R3 is the residue to notice first on this target: a long, positively charged arginine on a strand, beside the nonpolar side chains of V93 and A95. Close by, a loop presents a greasy run, L18, L19 and L21, interrupted only by the polar Q20. The same surface holds C22, K23 and E77 on strands and K98 in a helix. A binder here must satisfy a positive charge and cover exposed leucines at once.

The target is a CheW-like domain-containing protein from Bacteria, and the binder is a nanobody, which makes contact mainly through its three variable loops, CDR1, CDR2 and CDR3. Nothing described here has been made or assayed; the structures and the binding outcomes alike are computed predictions. Residues are numbered sequentially along each chain as shown, not by an antibody scheme.

Target sequence: MTRFGLFGCCQIDYAVPLLQLCKVVHGKNGFLLPGIEKTVVEVLVDDGRLVPLLFLPGLSHGDPGVARTAEYKIIVESEAGLIAFSADRTFGVVAENKGEILDSGENGIVGVAGNFKYKGKVFSILDVDFLAIKLTRGG

Starting binder, the first parent sequence: QVQLVESGGGLVQPGGRLRLSCAASGFVNLIRVVQWYRQSPGTERELVAAISMAVDYSDYGDSVKGRFTISRDNAKTTVYLEMNSLKPEDTATYYCSANTARATYWGRGTQVTVSS

Predicted complex (target, then binder):
């Protein structure tokens, strides 16, 4: 049974599979790196490891300063290593049978694997491995 | 990769209590969720309880809510199932399961028998 870690940033709500969720950190600041990749907000140091903070799907045209000042950072495991996302709201963990998974269709948002409807909110299910691969190929 | 060893099963009277342990070894830092399942002969495995190793989250099957408690030690290498107010229908083989992002691991199981 799939379970989701639920969080929000700005006006959009997101879900990550619990099995890929490593930790939620409060107030962690990172470092800016020079480069042409627009998918990376900053780089975090967590337990001696470098963790790129990525822009969330649907927020990539937002202000990087807003993403960097978010209260929480969500660290997740991908096939390509650890990555992170910003959050200003957290909603805990919810099993998939407490809500409804909605098909995102053939023209879904890049980096979103589907949607999870729970208690009247719609959470974009992040495709963590895709987002991590785009970083390594885009790099 | 990950090895799981259950202990603490046995014979107990109705209304009694037991504590099961699931000790993990190997690449334990990869474990994200540990679960207890149970199975009686001729039935499908039933989820009893689950605990996240990453965040503060646990859940329970409906038949054991309020009677069973899942917990973990500070080192996150052992997961416990405290079983109280045991009933004959709790009789089963109890299996520990550990999930990483990529794989599922199972223990061999420990027998719990609730009988007069």
């Amino acid at each position: 049974m799939t379970r989701f870690g639920l969080f929000g940033c700005c006006q959009i709500d997101y879900a990550v599979p619990l099995l890929q969720l490593c930790k939620v950190v409060h107030g962690k600041n990172g470092f800016l790196l020079p480069g042409i990749e627009k998918t990376v907000v900053e780089v975090l140091v967590d337990d001696g490891r470098l963790v790129p903070l990525l822009f969330l799907p649907g927020l990539s045209h937002g202000d990087p300063g807003v993403a960097r000042t978010a209260e929480y950072k969500i660290i997740v495991e991908s096939e390509a290593g650890l990555i992170a996302f910003s959050a200003d709201r957290t909603f805990g963990v919810v099993a998939e049978n407490k809500g409804e998974i909605l098909d995102s269709g053939e023209n879904g948002i890049v980096g979103v694997a589907g949607n999870f409807k729970y208690k009247g909110k719609v959470f974009s299910i992040l495709d963590v491995d895709f987002l991590a691969i785009k970083l390594t190929r885009g790099g | 990769q990950v090895q799981l060893v259950e202990s603490g099963g046995g014979l107990v009277q109705p209304g009694g209590r037991l504590r099961l342990s699931c000790a993990a070894s190997g690449f334990v830092n990869l474990i994200r969720v540990v679960q207890w399942y149970r199975q009686s002969p001729g039935t499908e495995r039933e989820l009893v309880a689950a605990i996240s190793m990453a965040v503060d989250y646990s859940d329970y099957g409906d038949s054991v809510k309020g009677r069973f408690t899942i917990s973990r030690d500070n080192a996150k290498t052992t997961v416990y199932l405290e079983m109280n107010s045991l009933k004959p229908e709790d009789t089963a083989t109890y299996y520990c399961s550990a999930n990483t992002a990529r794989a599922t691991y199972w223990g061999r199981g420990t027998q719990v028998t609730v009988s007069s």

In the starting model, the binder's R32 and V33 (CDR1) meet the target's leucine loop, with R32 also forming a salt bridge to E77. From CDR2, S52 packs against L18, A54 against C22 and V55 against L21, while Y57 and D59 both engage R3. From CDR3, N99 packs on L19, and R102 reaches the target's acidic E79 and D129.

## Mutant 1: Y57→F

Y57 sits in CDR2, where its ring lies against the target's R3 and V93. The substitution keeps the ring and removes only the hydroxyl. Predicted affinity is lower, and the parent sequence stays as it was. F57 still packs on R3 and V93 and adds L18, so lost packing is not the explanation. A likelier one is the missing polar group, next to a charged arginine.

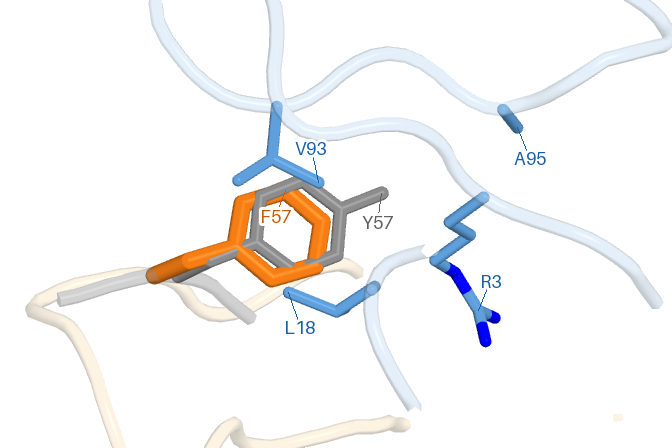
Y57→F in close-up, with the old side chain gray, the new one orange and the target's R3, L18, V93 and A95 blue. Here and below, any dashes link polar atoms that lie close in one sampled model; some don't hold up in repeat predictions, and the text doesn't count them.

## Mutant 2: V33→E, Q35→G, Y57→T, R102→L

Four substitutions come together. In the parent sequence V33 packs on the target's L18 and L19, Q35 makes slight contact with R3, Y57 covers R3 and V93, and R102 pairs with D129 while packing on E79. The combination is predicted to be severely damaging, and it is not carried forward. The model gives no reliable placement for the mutant, so its new contacts cannot be read. Putting a charged glutamate where valine met two leucines is a plausible part of the problem, but the four effects cannot be separated.

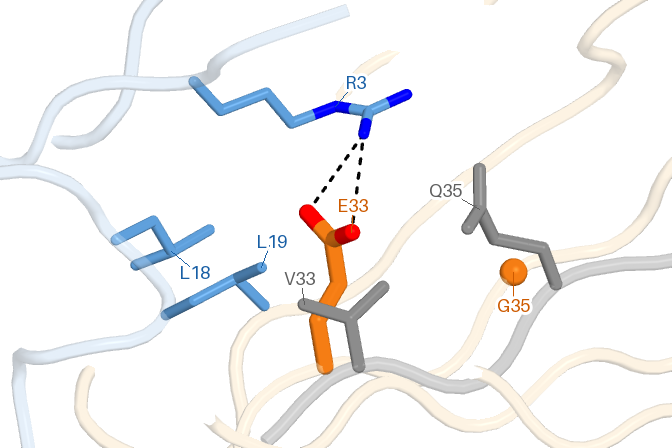
V33→E and Q35→G in close-up, with the target's R3, L18 and L19.

## Mutant 3: V55→F, D59→K, N99→D, A101→I

Here CDR2 and CDR3 change together. V55 packs on the target's L21, D59 forms a salt bridge with R3, N99 packs on L19, and A101 lightly touches L19, Q20 and E77. Predicted affinity is far lower, so the parent sequence is unchanged. No dependable interface emerges from the model. D59→K sets a positive charge where a negative one paired with R3, which probably hurts, though no single substitution can be blamed.

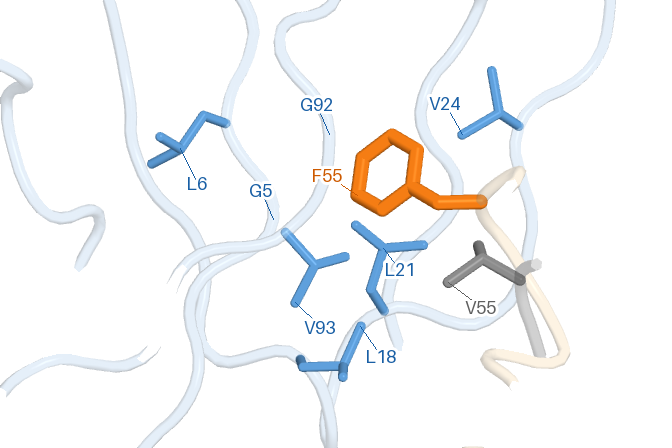
V55→F in close-up, with the target's G5, L6, L18, L21, V24, G92 and V93.

## Mutant 4: N99→E

N99, in CDR3, packs on the target's L19. Glutamate is slightly longer and brings a negative charge. Predicted affinity is higher, and E99 enters the parent sequence. The listed contact does not change: E99 packs on L19 just as N99 did. The contacts therefore do not account for the gain, though an added negative charge may suit a surface that includes the positively charged R3.

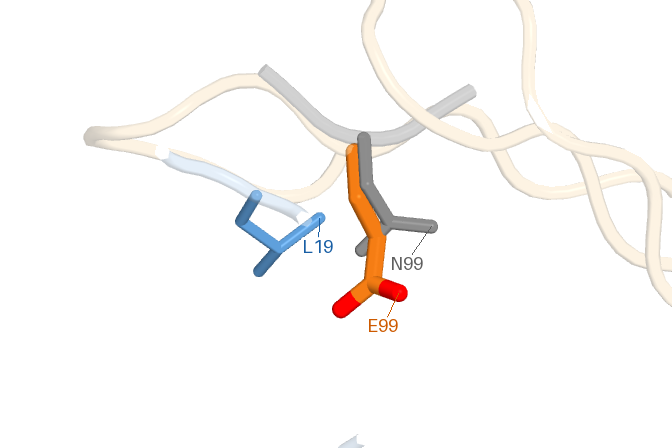
N99→E in close-up, with the target's L19.

## Mutant 5: R32→Y

R32, in CDR1, does two jobs in the parent sequence: it packs on the target's L19 and forms a salt bridge with E77. Tyrosine offers an aromatic ring but no charge. On this parent the substitution is predicted to be very damaging, and R32 is kept. The mutant's binding arrangement is not resolved with any certainty. Losing the charge partner of E77 is a reasonable suspect.

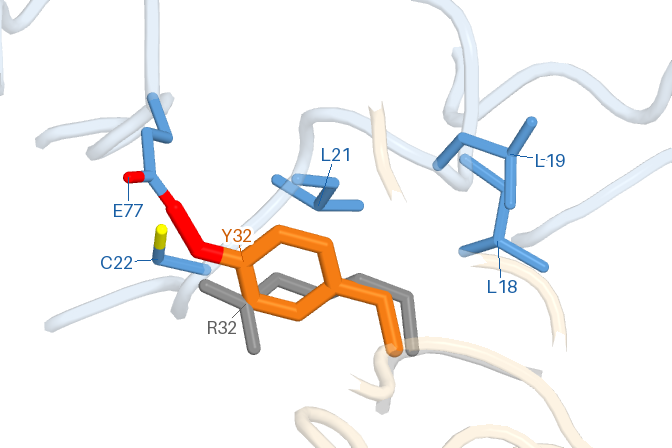
R32→Y in close-up, with the target's L18, L19, L21, C22 and E77.

## Mutant 6: R32→K, V33→T, S52→R, D59→K

R32 packs on the target's L19 and pairs with E77; V33 packs on L18 and L19; S52 lightly touches L18; D59 pairs with R3. All four change at once. A large drop in predicted affinity follows, and none of them is kept. The model cannot place the mutant reliably. S52→R and D59→K both add positive charge to the CDR2 side of an interface containing R3, so repulsion is a fair inference, but the individual shares remain unknown.

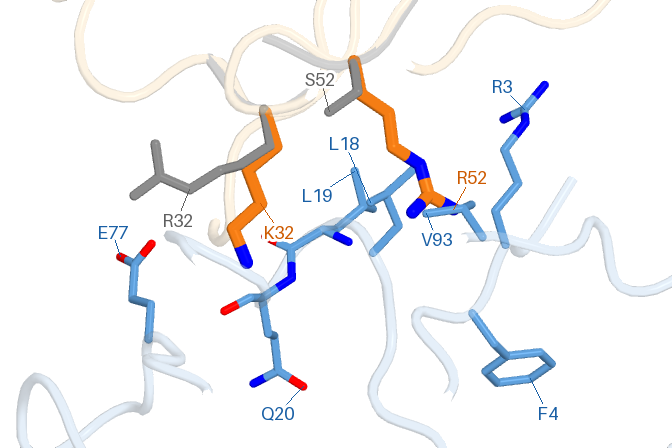
R32→K and S52→R in close-up, the mutant laid onto the earlier design's pose, with the target's R3, F4, L18, L19, Q20, E77 and V93.

## Mutant 7: R102→K

R102, in CDR3, packs on the target's E79 and forms a salt bridge with D129. Lysine keeps the positive charge but has a different, slimmer end group. The substitution is predicted to be damaging, and R102 stays. K102 holds no lasting contact with the target. Positive charge alone thus seems insufficient here; arginine's larger charged group may be better able to engage the acidic pair.

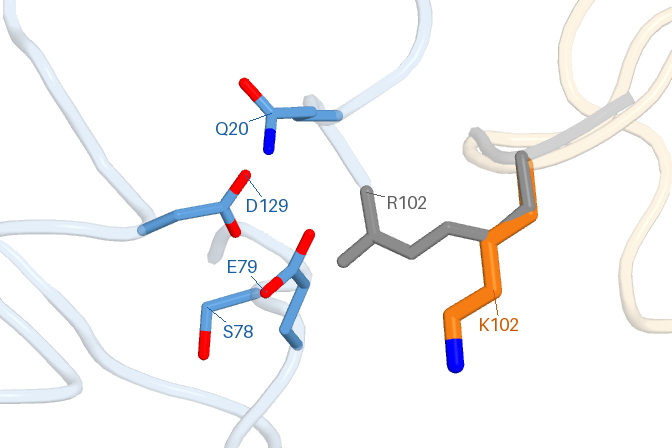
R102→K in close-up, with the target's Q20, S78, E79 and D129.

## Mutant 8: A101→G

A101, in CDR3, grazes three target residues: L19, Q20 and E77. Glycine removes its only side-chain carbon. Predicted affinity is lower, and alanine is retained. G101 keeps just a light touch on L19. The lost methyl group is small, but with it go the contacts to Q20 and E77, and glycine may also leave the loop more flexible.

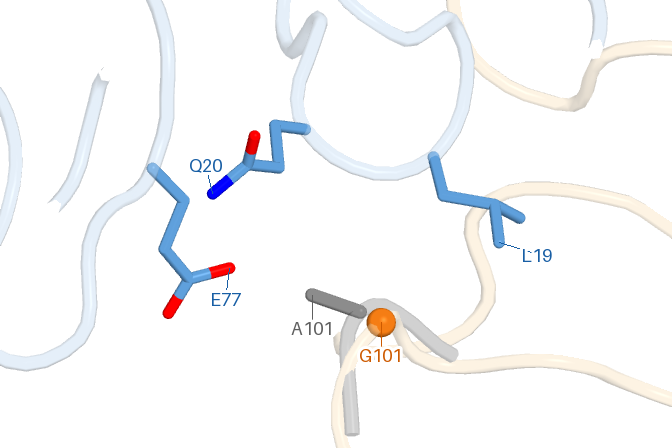
A101→G in close-up, with the target's L19, Q20 and E77.

## Mutant 9: I31→L

I31 lies in CDR1, next to R32, and has no lasting contact with the target. Leucine has the same size and greasy character, with its branch one carbon further out. The substitution is predicted to be advantageous, and L31 joins E99 in the parent sequence. L31 makes no steady contact either, so the modelled interface does not explain the improvement.

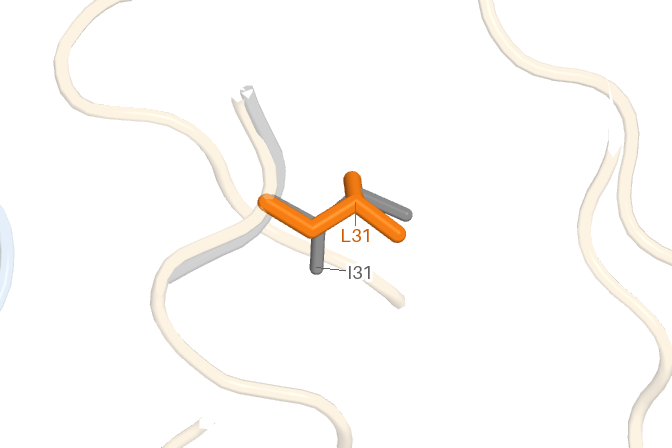
I31→L in close-up; no target residue is close enough to be drawn.

## Mutant 10: T100→I

T100, in CDR3, touches the target's L19 only lightly. Isoleucine keeps a branched shape but swaps the hydroxyl for more hydrocarbon. Predicted affinity falls steeply, and threonine is kept. I100 loses the touch on L19, while the binder's R102 gains a salt bridge with the target's E79, which evidently does not compensate in the prediction. The likeliest reason is that position 100 favors a polar side chain, though the contacts do not show why.

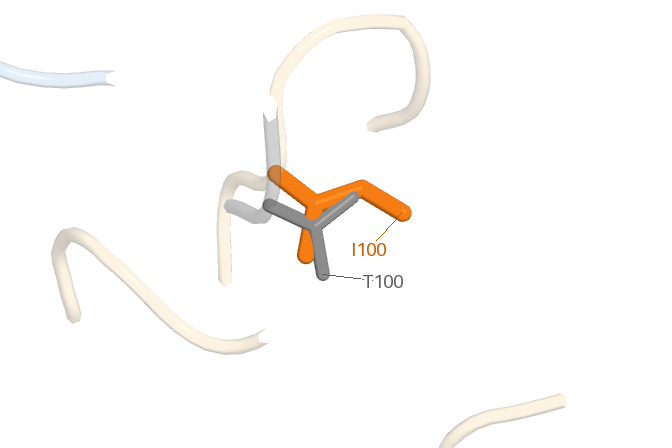
T100→I in close-up; no target residue is close enough to be drawn.

## Mutant 11: R32→Y, S52→H, S58→T, A101→V

R32 packs on the target's L19 and pairs with E77, S52 and A101 make only light contacts, and S58 makes no steady one. The four substitutions together are predicted to be strongly damaging, and the parent sequence stands. Yet new contacts do form: H52 packs on L18 and hydrogen-bonds to its backbone, V101 packs on L19, L31 packs on C22 and E77, and Y57 hydrogen-bonds to R3. Against these, Y32 only grazes L19, and three contacts vanish: V33 with L18, A54 with C22, and D59 with R3. The bulkier H52 may displace V33 from L18, but the group was not taken apart.

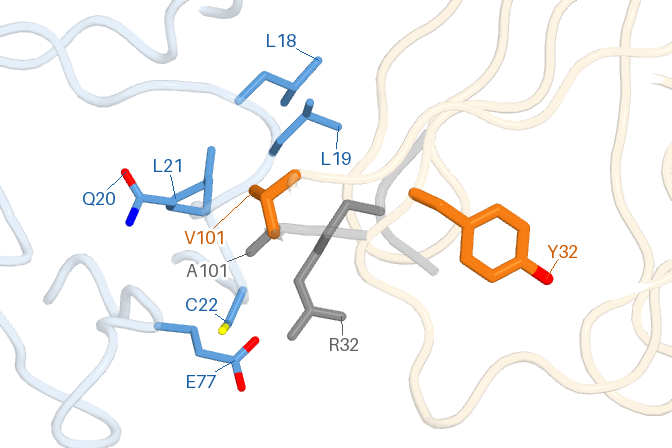
R32→Y and A101→V in close-up, with the target's L18, L19, Q20, L21, C22 and E77.

## Mutant 12: S52→Y

S52, in CDR2, is a small residue lightly touching the target's L18. Tyrosine puts a large ring in its place. This single substitution is predicted to be very damaging, and serine remains. The model does not settle on an interface for the mutant. Size is the simplest explanation: there may be no room for a ring where serine fits.

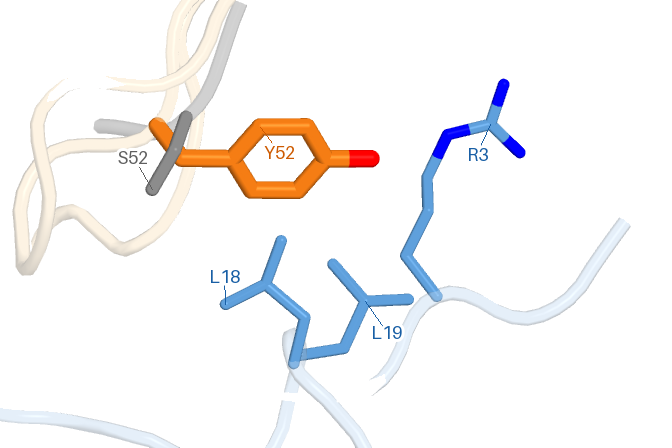
S52→Y in close-up, with the target's R3, L18 and L19.

## Mutant 13: R32→Y

The substitution from mutant 5 returns, now on a parent sequence that carries L31 instead of I31. R32 still packs on the target's L19 and pairs with E77. This time the change is predicted to be tolerated, with affinity about the same, and the parent sequence keeps R32. Y32 merely brushes L19, and the salt bridges from R32 to E77 and from D59 to R3 are lost, as is A54's packing on C22. In exchange, L31 packs on C22 and E77, and Q35 hydrogen-bonds to R3. These gains may offset the losses, which would make the effect of R32→Y depend on its neighbor at 31.

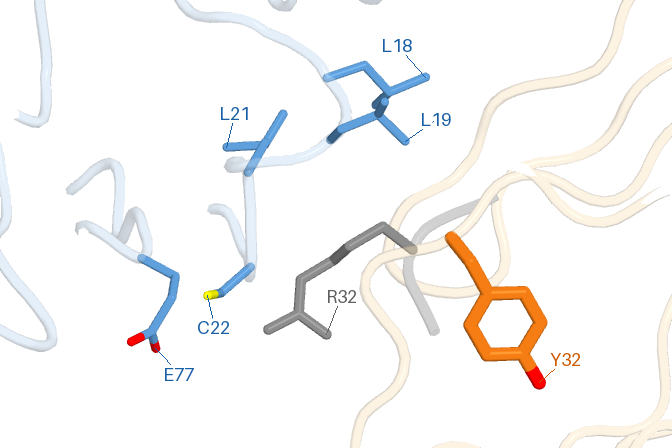
R32→Y in close-up on the parent carrying L31, with the target's L18, L19, L21, C22 and E77.

## Mutant 14: T100→L

T100 again makes its light contact with the target's L19. Leucine, like isoleucine, is nonpolar, but branches at a different point. Predicted affinity is much lower, and T100 stays. L100 has no steady contact, although the binder's Y57 now also packs on L18. With two differently shaped hydrocarbon side chains faring badly, loss of the hydroxyl's polarity is the more likely common cause.

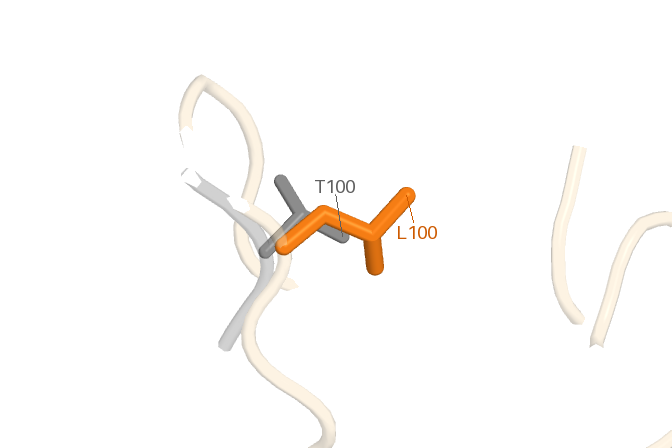
T100→L in close-up; no target residue is close enough to be drawn.

## Mutant 15: Y57→H

Y57 packs on the target's R3 and V93. Histidine is also aromatic, but smaller, and can carry a positive charge. The substitution is predicted to be highly damaging, so tyrosine is kept. H57 still packs on V93 but no longer on R3. A smaller ring that may be positively charged is probably a poor partner for arginine.

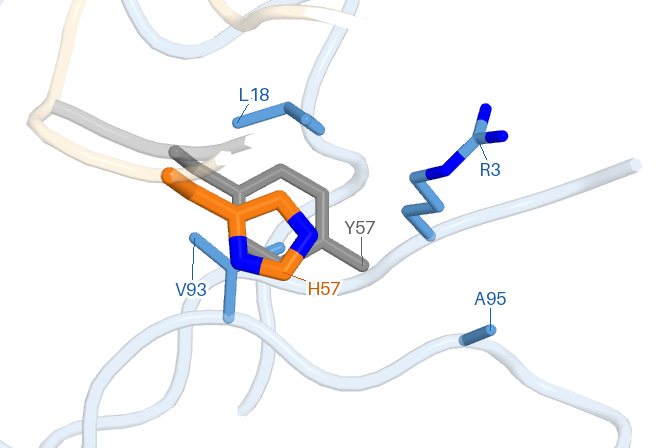
Y57→H in close-up, with the target's R3, L18, V93 and A95.

## Mutant 16: R32→T, T100→Y, A101→S, R102→Y

Both ends of the CDR1–CDR3 surface change. R32 packs on the target's L19 and pairs with E77, T100 and A101 make light contacts around L19, and R102 packs on E79. Predicted affinity drops sharply, and nothing is carried forward. The mutant's contacts cannot be read with confidence. Two arginines facing acidic target residues are lost together, a likely but unproven cause.

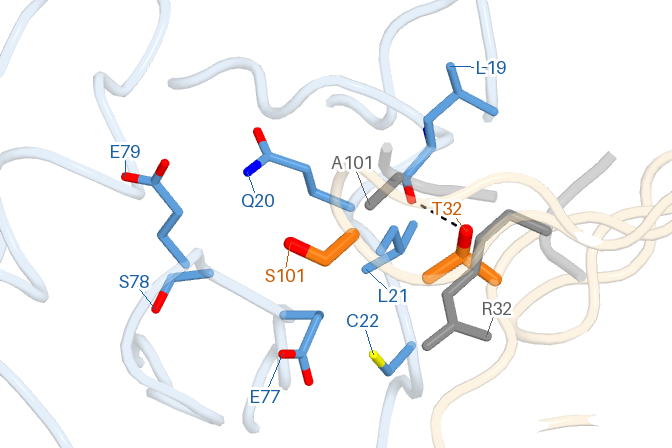
R32→T and A101→S in close-up, with the target's L19, Q20, L21, C22, E77, S78 and E79.

## Mutant 17: R32→F, S52→A, Y57→K, A101→T

R32 holds the target's L19 and E77, S52 brushes L18, Y57 covers R3 and V93, and A101 lightly touches L19, Q20 and E77. The set is predicted to be heavily damaging, and the parent sequence is unchanged. Once more the model yields no trustworthy interface. Y57→K would place a positive charge near R3 and give up the ring, a probable contributor, but the other three cannot be cleared.

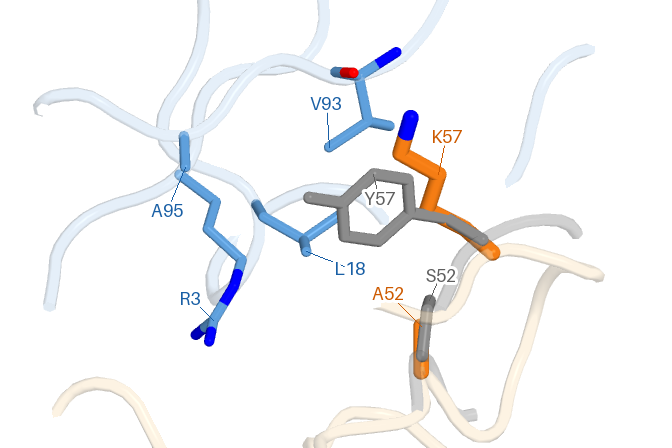
Y57→K and S52→A in close-up, the mutant laid onto the earlier design's pose, with the target's R3, L18, V93 and A95.

## Mutant 18: L30→N, R32→Y, D56→P, A101→V

L30 (CDR1) and D56 (CDR2) have no steady contact with the target; R32 packs on L19 and pairs with E77; A101 touches L19, Q20 and E77 lightly. Predicted affinity is higher, and all four substitutions are carried forward. V101 now packs on L19, a fuller contact than alanine's. The other shifts match those of R32→Y alone in mutant 13: L31 packs on C22 and E77, Q35 hydrogen-bonds to R3, Y32 only grazes L19, and the contacts of A54 with C22 and D59 with R3 disappear. Valine's larger nonpolar surface may help, but N30 and P56 touch nothing steadily, and the gain cannot be assigned to any one change.

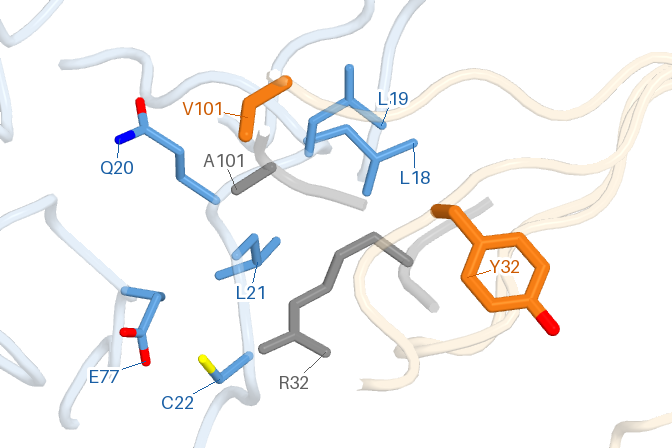
R32→Y and A101→V in close-up, with the target's L18, L19, Q20, L21, C22 and E77.

## What this target wants from a binder

Mutant 18 is the best design overall, with predicted affinity far higher than that of the starting binder. It carries L30→N, I31→L, R32→Y, D56→P, N99→E and A101→V.

Final binder sequence: QVQLVESGGGLVQPGGRLRLSCAASGFVNNLYVVQWYRQSPGTERELVAAISMAVPYSDYGDSVKGRFTISRDNAKTTVYLEMNSLKPEDTATYYCSAETVRATYWGRGTQVTVSS

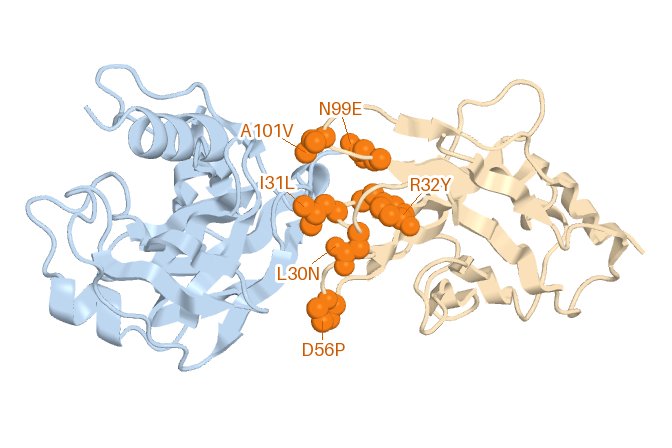
The whole final complex, with the target pale blue, the binder pale orange, and the side chains that differ from the start shown as orange spheres.

The predictions favor answering R3 with several kinds of chemistry at once. In the final model Y57 packs on it and hydrogen-bonds to it, Q35 adds a hydrogen bond, and E99 supplies a salt bridge. Position 57 wants tyrosine: phenylalanine and histidine each fared worse alone. Position 99 favors glutamate over asparagine; aspartate was seen only in a failed group.

The leucine loop favors modest nonpolar side chains: V33 on L18 and L19, V55 on L21, V101 on L19. Replacements at 33 and 55 were tried only in groups, so their support is indirect. At 101, glycine is too little, while valine appears in both a failed and a successful group. Position 52 favors a small serine, and tyrosine there is best avoided. Position 100 favors threonine over isoleucine or leucine, and 102 favors arginine over lysine.

Position 31 favors leucine, which in the final model packs on C22 and E77. Its neighbor shows that context matters: tyrosine at 32 was predicted to be very damaging beside I31, yet tolerated beside L31. Finally, the predictions advise against adding positive charge near R3, though lysine at 57 or 59 and arginine at 52 were tested only alongside other changes.